# A nanobody against the helix and strand face of TonB

The surface covered by this nanobody lies on TonB from Alphaproteobacteria, where a helix runs beside an exposed strand edge and a neighboring loop. It offers a patch of valines, free backbone groups and charged side chains of both signs.

Target sequence: MMVCAGMVMAAGPMLAAPAAFAGDAGLVAKKRVAPVYPRGAERRKIEGHVVVTYNVNTDGSVSDVAVAEAVPEGVFDDAAVKAVSKWKYKPIESPVKGARAKIGFKLQS

Starting nanobody: QVQLQESGGGLVQAGGSLRLSCAASGRTSSIFAMGWFRQAPGKEREFVAAIILSSGYTKYVDSVKGRFTISRDNSKNTVYLEMNSLKPEDTAVYYCGAGADSVYYLNDADEYDYWGQGTQVTVSS

Co-folded model of the target and the binder:
């Protein structure tokens, strides 16, 4: 069963406005870390997105984080995975495999 | 604060395999990511592979994809680099790096705070 969970938080004056596709697997976010917009990309006005896959363990931690799609390749990957690697959910009775998040990187103005 | 010790290097024929280990000690709970970099004589240190310890996310330089595998054993504070189908151009000193939450780009050596002494890998043709 594939679960698409989109949990996105923008933080501070950095214009990372990640957009995520929410899944309905009973996942309740306990901690959502927003990615930090890469300064090089911000300076060069580069926008894009990353689709991240991951599993949710019974203790609510994430594991097996991977990049399914990155546009442009090699620009936002690390920002997205660093953020997702710190996400936490409320504990669940059985592991969730194949959760997905689409994280958008868009500049304001 | 963090000490890194590489092992597993050596001399191997082209097409052969080696497994490198990097054991971390000290304040290991602060480590966010660990990675392998390599340096051939007269060249700058080049990114090989990295892993985020909590999530298991891995990243590789294109030239080693499909041949090298980075893995970790968090119970031993150790990361491994399994190197298969080795080529003479893989010859280098391999360094283990570790970084705290300050690591932003996994492939950027300047963002890693701690380094091992390196282990020599030599691939003969």
């Amino acid at each position: 069963m594939m679960v698409c969970a989109g949990m996105v938080m923008a933080a501070g004056p950095m214009l990372a406005a990640p957009a995520a596709f929410a899944g309905d697997a009973g996942l309740v976010a306990k901690k959502r870390v927003a990615p930090v917009y890469p300064r090089g990309a911000e300076r060069r006005k580069i926008e894009g997105h990353v689709v991240v896959t991951y599993n949710v363990n019974t203790d609510g931690s994430v594991s097996d984080v991977a990049v399914a799609e990155a546009v442009p390749e090699g620009v936002f990957d690390d920002a997205a995975v660093k953020a997702v690697s710190k996400w936490k959910y409320k504990p669940i009775e059985s592991p969730v495999k194949g959760a997905r998040a689409k994280i958008g990187f868009k500049l304001q103005s | 604060q963090v000490q890194l010790q590489e092992s597993g290097g050596g001399l191997v024929q082209a097409g052969g395999s080696l497994r490198l280990s990097c054991a971390a000690s000290g304040r290991t709970s602060s480590i966010f990511a660990m990675g392998w970099f390599r340096q051939a004589p007269g060249k700058e240190r080049e990114f090989v592979a990295a892993i985020i310890l909590s999530s298991g996310y891995t990243k590789y330089v294109d030239s080693v994809k499909g041949r090298f595998t980075i893995s970790r054993d968090n119970s031993k504070n150790t990361v491994y680099l399994e190197m298969n189908s080795l080529k003479p151009e893989d010859t280098a000193v391999y360094y283990c790096g570790a970084g705290a939450d300050s690591v932003y780009y996994l492939n950027d050596a300047d963002e890693y705070d701690y380094w091992g002494q390196g282990t020599q890998v030599t691939v003969s043709s």

Numbering is sequential along each chain and follows no antibody scheme. All structures and binding outcomes here are computed, not measured.

At the start, the binder's CDR2 loop meets the target strand at D64 to V67 and the helix at D78, V81 and S85. CDR3 follows the helix from D78 to K86 and reaches the target loop at V36, while F32 of CDR1 rests against target K82 and K86. Each mutant is made from, and compared with, the best design so far, called the working design.

## 1. T58→R and D113→A

As long as T58→R and D113→A are included, the binder is predicted to outbind the starting design. Neither position, in CDR2 and CDR3 respectively, holds a lasting contact with the target before or after. The pair makes the binder more positive, but the contacts do not explain the gain. Both changes enter the working design.

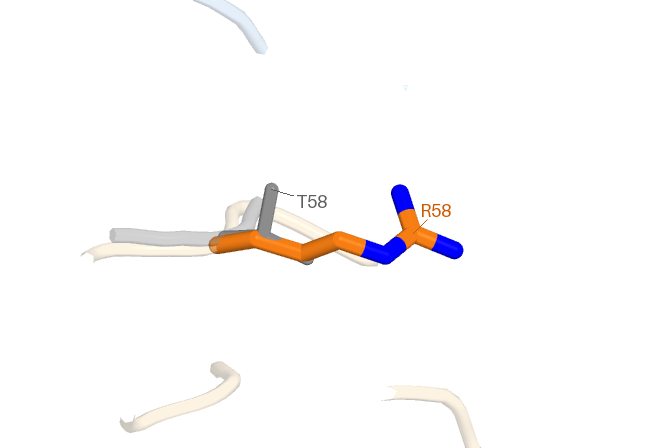
Binder T58→R, with no target residue near enough to draw; in the close-ups, old side chains are gray, new ones orange and target residues blue. Here and below, any dashes link polar atoms that lie close in one sampled model; the text follows the consensus of the predictions, so the two can differ.

## 2. Y57→F and K59→R

The predicted effect of Y57→F with K59→R is that binding gets much weaker. In CDR2, F57 keeps the tyrosine's contacts with target V65, V67 and V81 and adds A66. R59 retains the salt bridge to target D78 but loses the lysine's close packing against it. The missing hydroxyl or the broader guanidinium group could be responsible, and both changes are dropped.

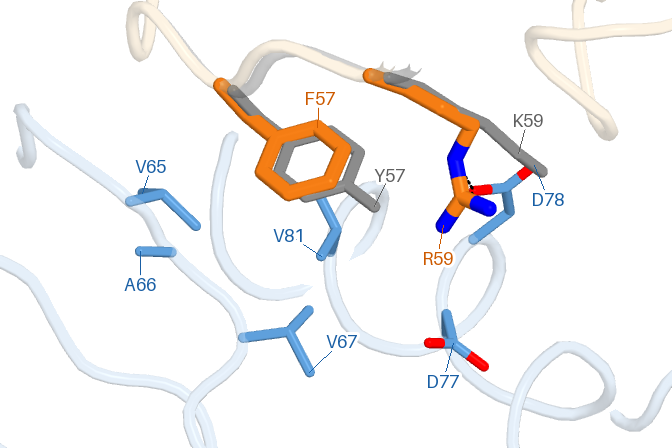
Binder Y57→F and K59→R beside target V65, V67, D78 and V81.

## 3. S54→G and G56→A

The mutant carrying S54→G and G56→A is set against the working design, and its predicted binding is far inferior. In CDR2, S54 only grazes target V62 and S85, and G56 grazes V65, yet the mutant cannot be placed reliably on the target. These residues flank binder S55, which bonds to the target strand, so moving the glycine may disturb the turn that presents it.

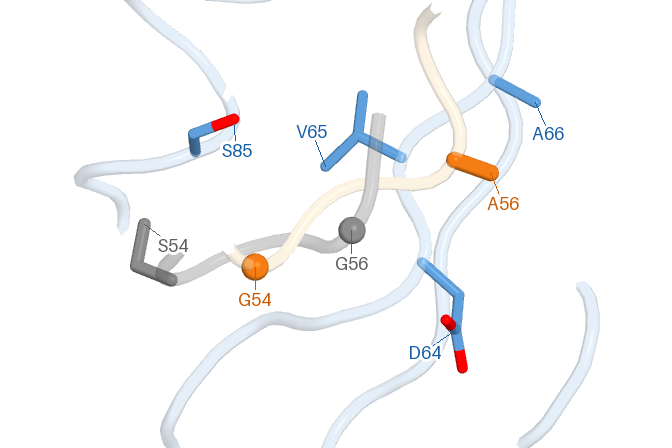
Binder S54→G and G56→A near target D64, V65, A66 and S85.

## 4. Y57→F and D101→G

With Y57→F and D101→G included, the binder is expected to underperform the working design by a wide margin. No dependable binding mode emerges. D101 in CDR3 normally forms a salt bridge with target K86 and a backbone hydrogen bond to K82. Glycine removes the charge and loosens the loop, a plausible cost, though F57 may contribute too.

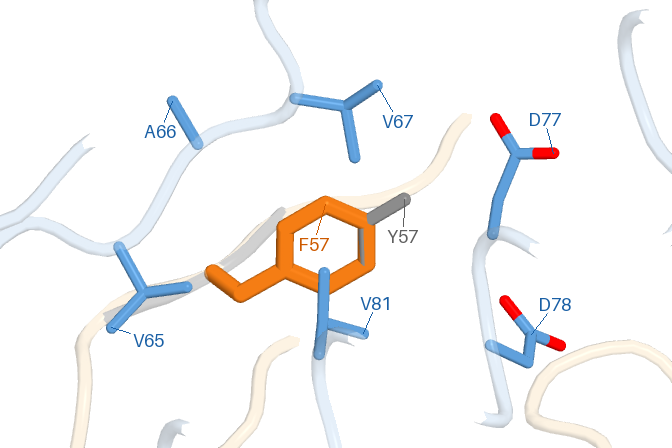
Binder Y57→F, laid onto the earlier design's pose, near target V65, V67 and V81.

## 5. I52→Y and V103→W

The predicted effect of I52→Y with V103→W is that binding gets much weaker. I52 in CDR2 lies against target V81, and V103 in CDR3 hydrogen-bonds through its backbone to K82. The mutant's position on the target is uncertain. Either large ring might crowd the helix, which these compact side chains approach closely.

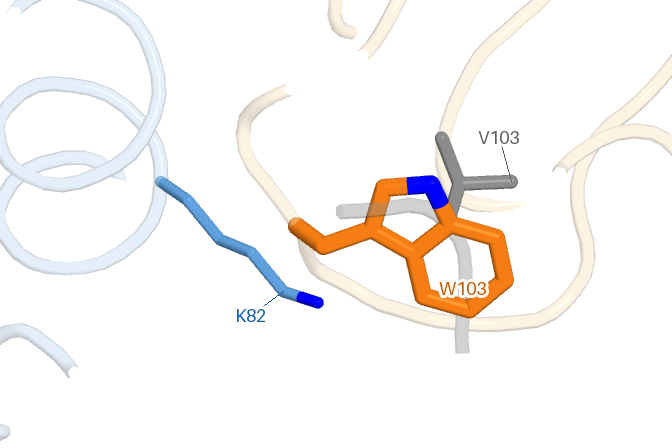
Binder V103→W, laid onto the earlier design's pose, beside target K82.

## 6. S54→K and Y57→F

Set against the working design, the S54→K and Y57→F mutant shows inferior predicted binding. K54 skims target V62 and S85 as serine does, and F57 again keeps the valine contacts and adds A66. Elsewhere, binder Y104 gains contact with target A79, while L106 loses its packing against D78. The decline is milder than in mutants 2 and 4, which hints that F57 is not the whole cause there.

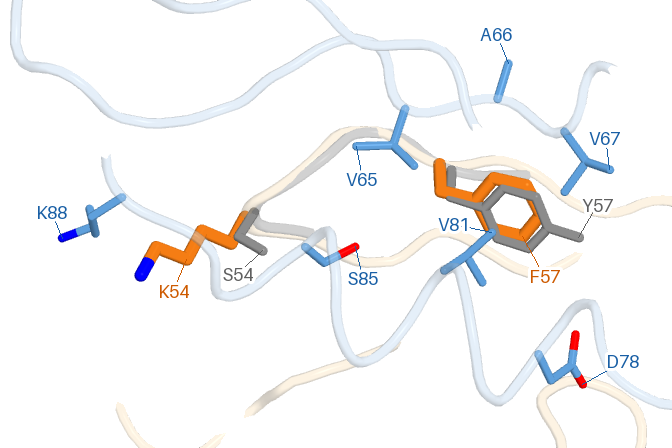
Binder S54→K and Y57→F near target V65, V67, V81, S85 and K88.

## 7. S55→Y and V103→Q

As long as S55→Y and V103→Q are included, the binder is predicted to fall far short of the working design. S55 pairs its backbone with that of target D64 and V65, nestles against V65 and S85, and hydrogen-bonds to S85. Tyrosine probably cannot fit there, while glutamine at 103 may unsettle the backbone bond to target K82. No reliable complex is obtained.

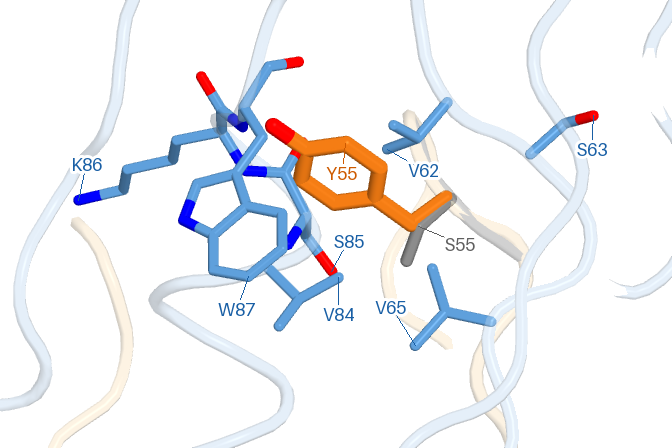
Binder S55→Y, laid onto the earlier design's pose, among target V62, S63, V65 and S85.

## 8. I52→L and G56→S

The expected effect of I52→L with G56→S is a large loss of binding. L52 still meets target V81, but S56 lacks the glycine's light contact with V65. Binder Y104 also trades target P38 for A79. These small differences hardly explain the loss, though altered branching at 52 or a side chain at 56 could strain CDR2.

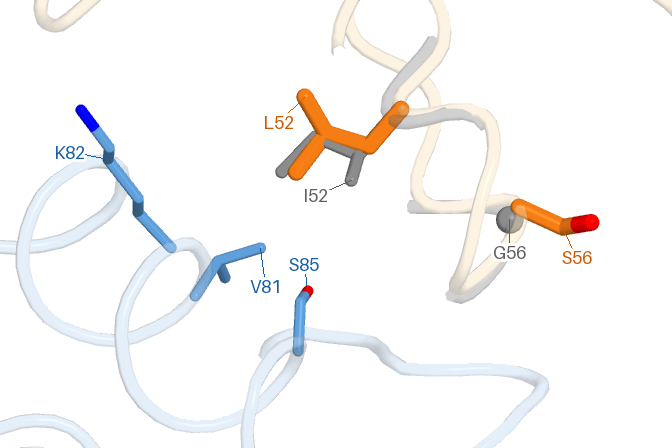
Binder I52→L and G56→S near target V81, K82 and S85.

## 9. S55→P

The S55→P mutant is compared with the working design, and its computed binding is far inferior. It finds no convincing position on the target. Proline lacks both a hydroxyl and a backbone NH, and it constrains the turn, so it probably cannot reproduce serine's bonds to target S85 and the strand edge.

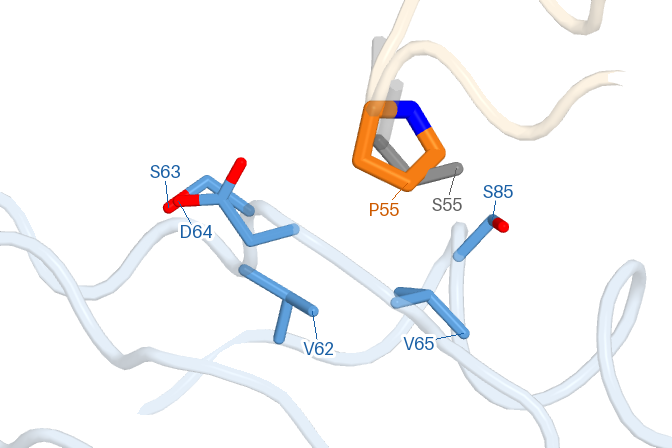
Binder S55→P beside target D64, V65 and S85.

## 10. Y105→W

With Y105→W included, the binder is expected to underperform the working design. Y105 in CDR3 only brushes target P38, R39, G40 and D78, whereas tryptophan presses against P38 and D78. Closer contact brings no benefit, perhaps because a large ring sits poorly beside the charged aspartate.

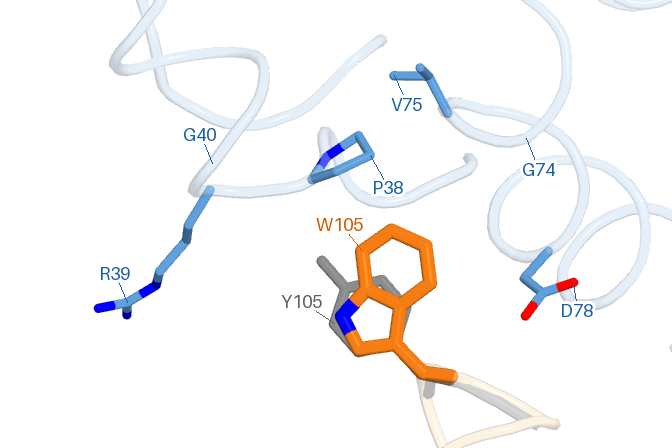
Binder Y105→W near target P38, R39, G40 and D78.

## 11. S55→Y

The modelled effect of S55→Y alone is that binding gets much weaker. As in mutant 7, the binder cannot be placed with any certainty, so the tyrosine suffices without V103→Q. The space serine occupies between target V65 and S85 appears too tight for a ring.

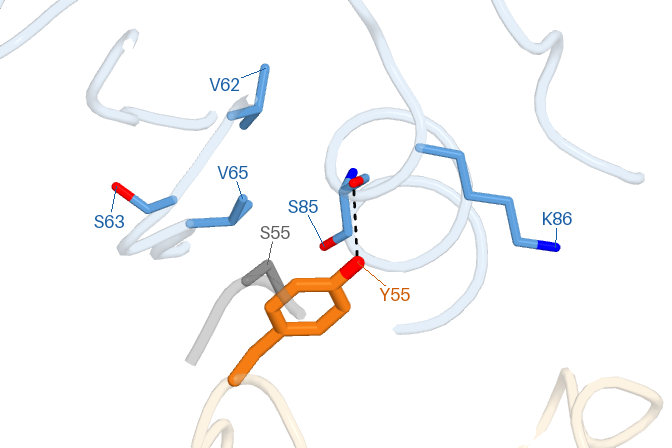
Binder S55→Y beside target V62, S63, V65, S85 and K86.

## 12. Y57→I and Y104→W

Against the working design, the Y57→I and Y104→W mutant has far inferior predicted binding. Y57 covers the target's valine patch, and Y104 in CDR3 lies against target V36 and P38 and hydrogen-bonds to the V36 backbone. Isoleucine gives up the flat ring at one site and tryptophan the hydroxyl at the other. Either might explain why no settled complex emerges.

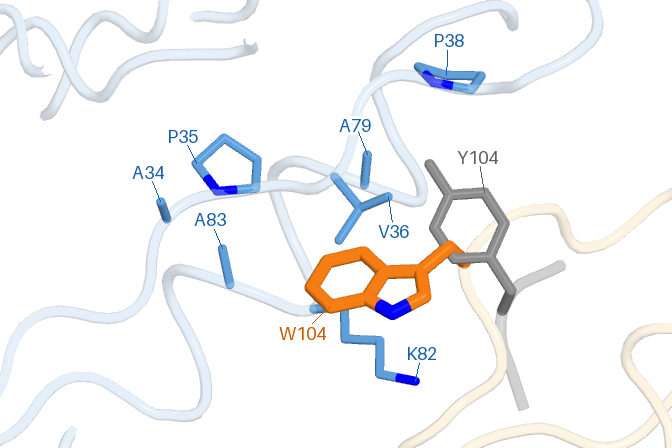
Binder Y104→W among target V36, P38, A79 and K82.

## 13. Y104→E and N107→S

As long as Y104→E and N107→S are included, the binder is predicted to outbind the working design. E104 gives up the tyrosine's contacts with target V36 and P38 and hydrogen-bonds to the backbone of R39. S107, also in CDR3, lightly meets target D78, where asparagine has no lasting contact, and binder F32 gains contact with K86. An acid may suit the surroundings of target R39 and K82, but the credit cannot be divided. Both changes are carried forward.

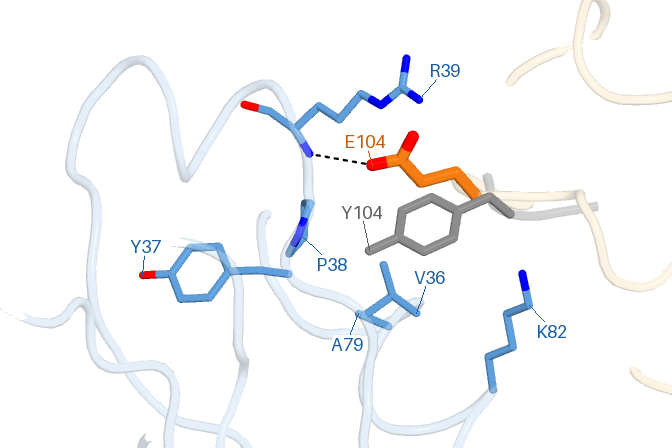
Binder Y104→E near target V36, P38, R39 and K82.

## 14. S55→T and Y105→L

The predicted effect of S55→T with Y105→L is that binding gets much weaker. T55 keeps the hydrogen bonds to target D64 and S85 but loses the backbone pairing with V65, possibly because of its extra methyl group. L105 grazes only target D78, whereas tyrosine also brushes P38 and V75. Binder E104 gains a salt bridge with target K82, which does not rescue the mutant.

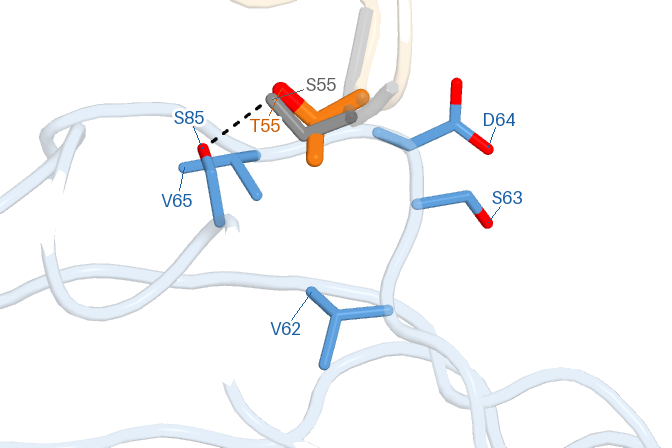
Binder S55→T beside target D64, V65 and S85.

## 15. I52→D and D101→E

The I52→D and D101→E mutant is set against the working design, and its modelled binding is far inferior. Its placement on the target is unresolved. Aspartate at 52 would put a charge against nonpolar target V81. Glutamate at 101 keeps the charge that pairs with target K86, but its extra length may spoil the geometry.

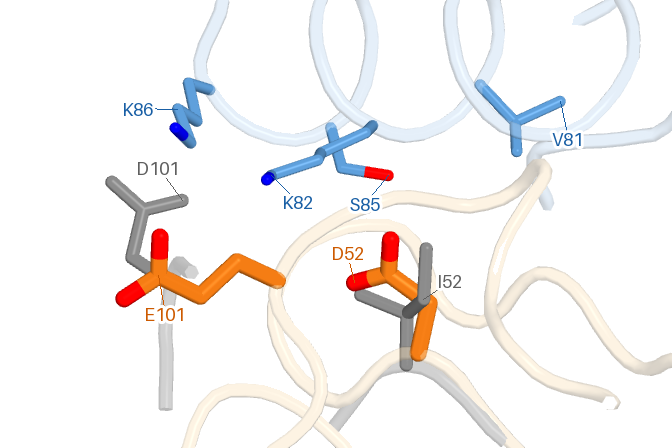
Binder I52→D and D101→E, laid onto the earlier design's pose, near target V81, K82 and K86.

## 16. Y105→N

With Y105→N included, the binder is expected to outbind the working design. Asparagine keeps only a glancing contact with target D78, giving up P38 and V75. Binder E104 now lies against target K82 and forms a salt bridge with it, while F32 loses contact with K86. A small polar residue may let CDR3 settle more comfortably, although the same bridge appears in mutant 14 and is no guarantee of improvement. The change is retained.

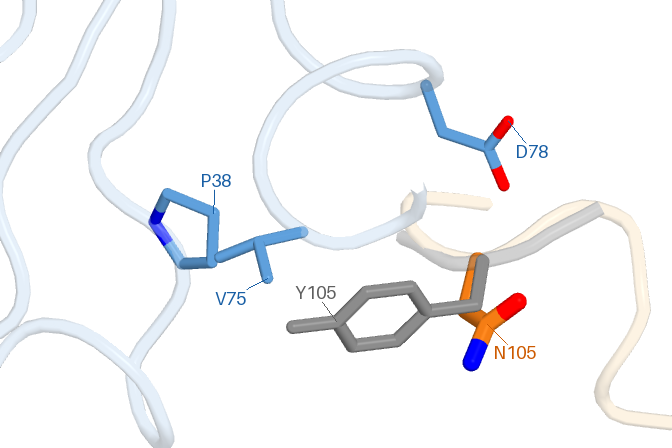
Binder Y105→N near target P38, V75 and D78.

## 17. Y57→M and L106→K

The expected effect of Y57→M with L106→K is that binding gets much weaker. L106 in CDR3 rests against target D78 and hydrogen-bonds to it through the backbone. Lysine could in principle pair with that acid, but no trustworthy complex results. Losing the leucine's fit, or the ring over target V65, V67 and V81, may be the cause.

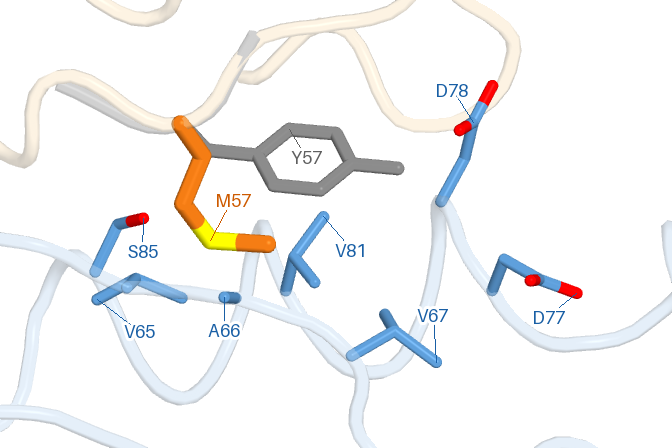
Binder Y57→M, laid onto the earlier design's pose, near target V65, V67 and V81.

## 18. F32→Q and D101→Q

Compared with the working design, the F32→Q and D101→Q mutant shows far inferior predicted binding. Q32 loses the ring's contact with target K82, and Q101 leaves K82 and K86 for R39. The binder shifts, with Y57 bonding to target D78 and S102 to R39, while I52 leaves V81 and S55 loses its backbone pairing with D64 and V65. This suggests that F32, D101 or both help hold the binder in register.

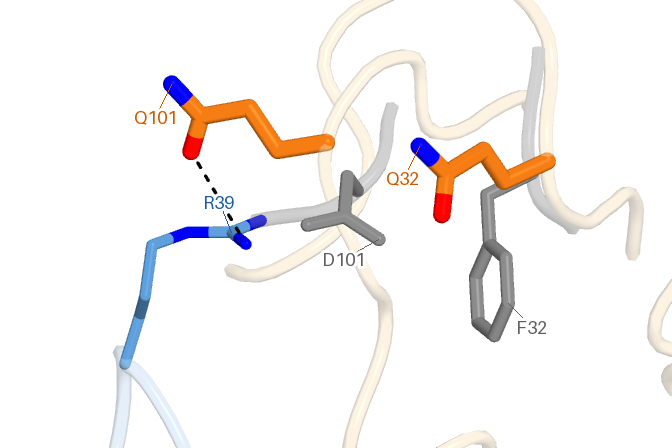
Binder F32→Q and D101→Q near target R39, with the old binder laid onto the new pose.

## The resulting design

The best design is mutant 16, which carries T58→R, Y104→E, Y105→N, N107→S and D113→A. It is predicted to bind far better than the start, and its interface is modelled with confidence.

Final nanobody: QVQLQESGGGLVQAGGSLRLSCAASGRTSSIFAMGWFRQAPGKEREFVAAIILSSGYRKYVDSVKGRFTISRDNSKNTVYLEMNSLKPEDTAVYYCGAGADSVENLSDADEYAYWGQGTQVTVSS

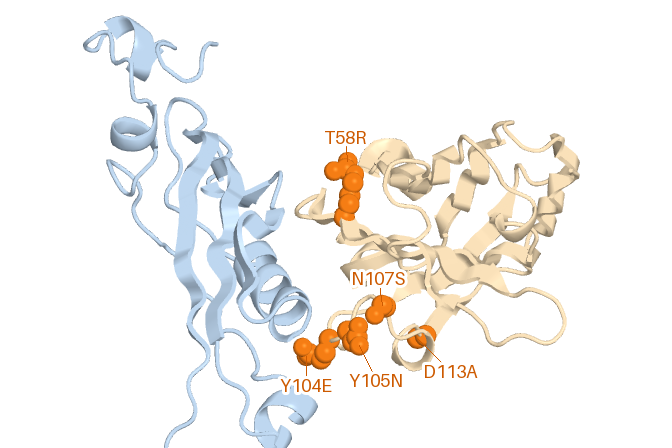
The final complex, with the target pale blue, the binder pale orange and side chains that differ from the start as orange spheres.

## What this surface asks of a binder

At the strand edge, the predictions favor serine at binder position 55, small enough to pair with the backbone of target D64 and V65 and able to bond to S85. Proline or tyrosine alone is enough to disrupt this site. The target's valines are best served by binder I52 and Y57, with G56 preserved in the turn, although evidence for these comes only from paired changes.

Along the helix, the favored design matches charges: binder K59 with target D78, E104 with K82 and D101 with K86. Binder V103 and L106 add backbone hydrogen bonds, and F32 rests against target K82. At binder position 105, small polar asparagine is preferred to tyrosine or tryptophan.

The predictions argue against adding bulk close to the helix or reshaping the CDR2 turn, and even conservative pairs of changes there fare poorly. They favor leaving that core intact and adjusting the 104 to 107 stretch of CDR3 and positions outside the interface.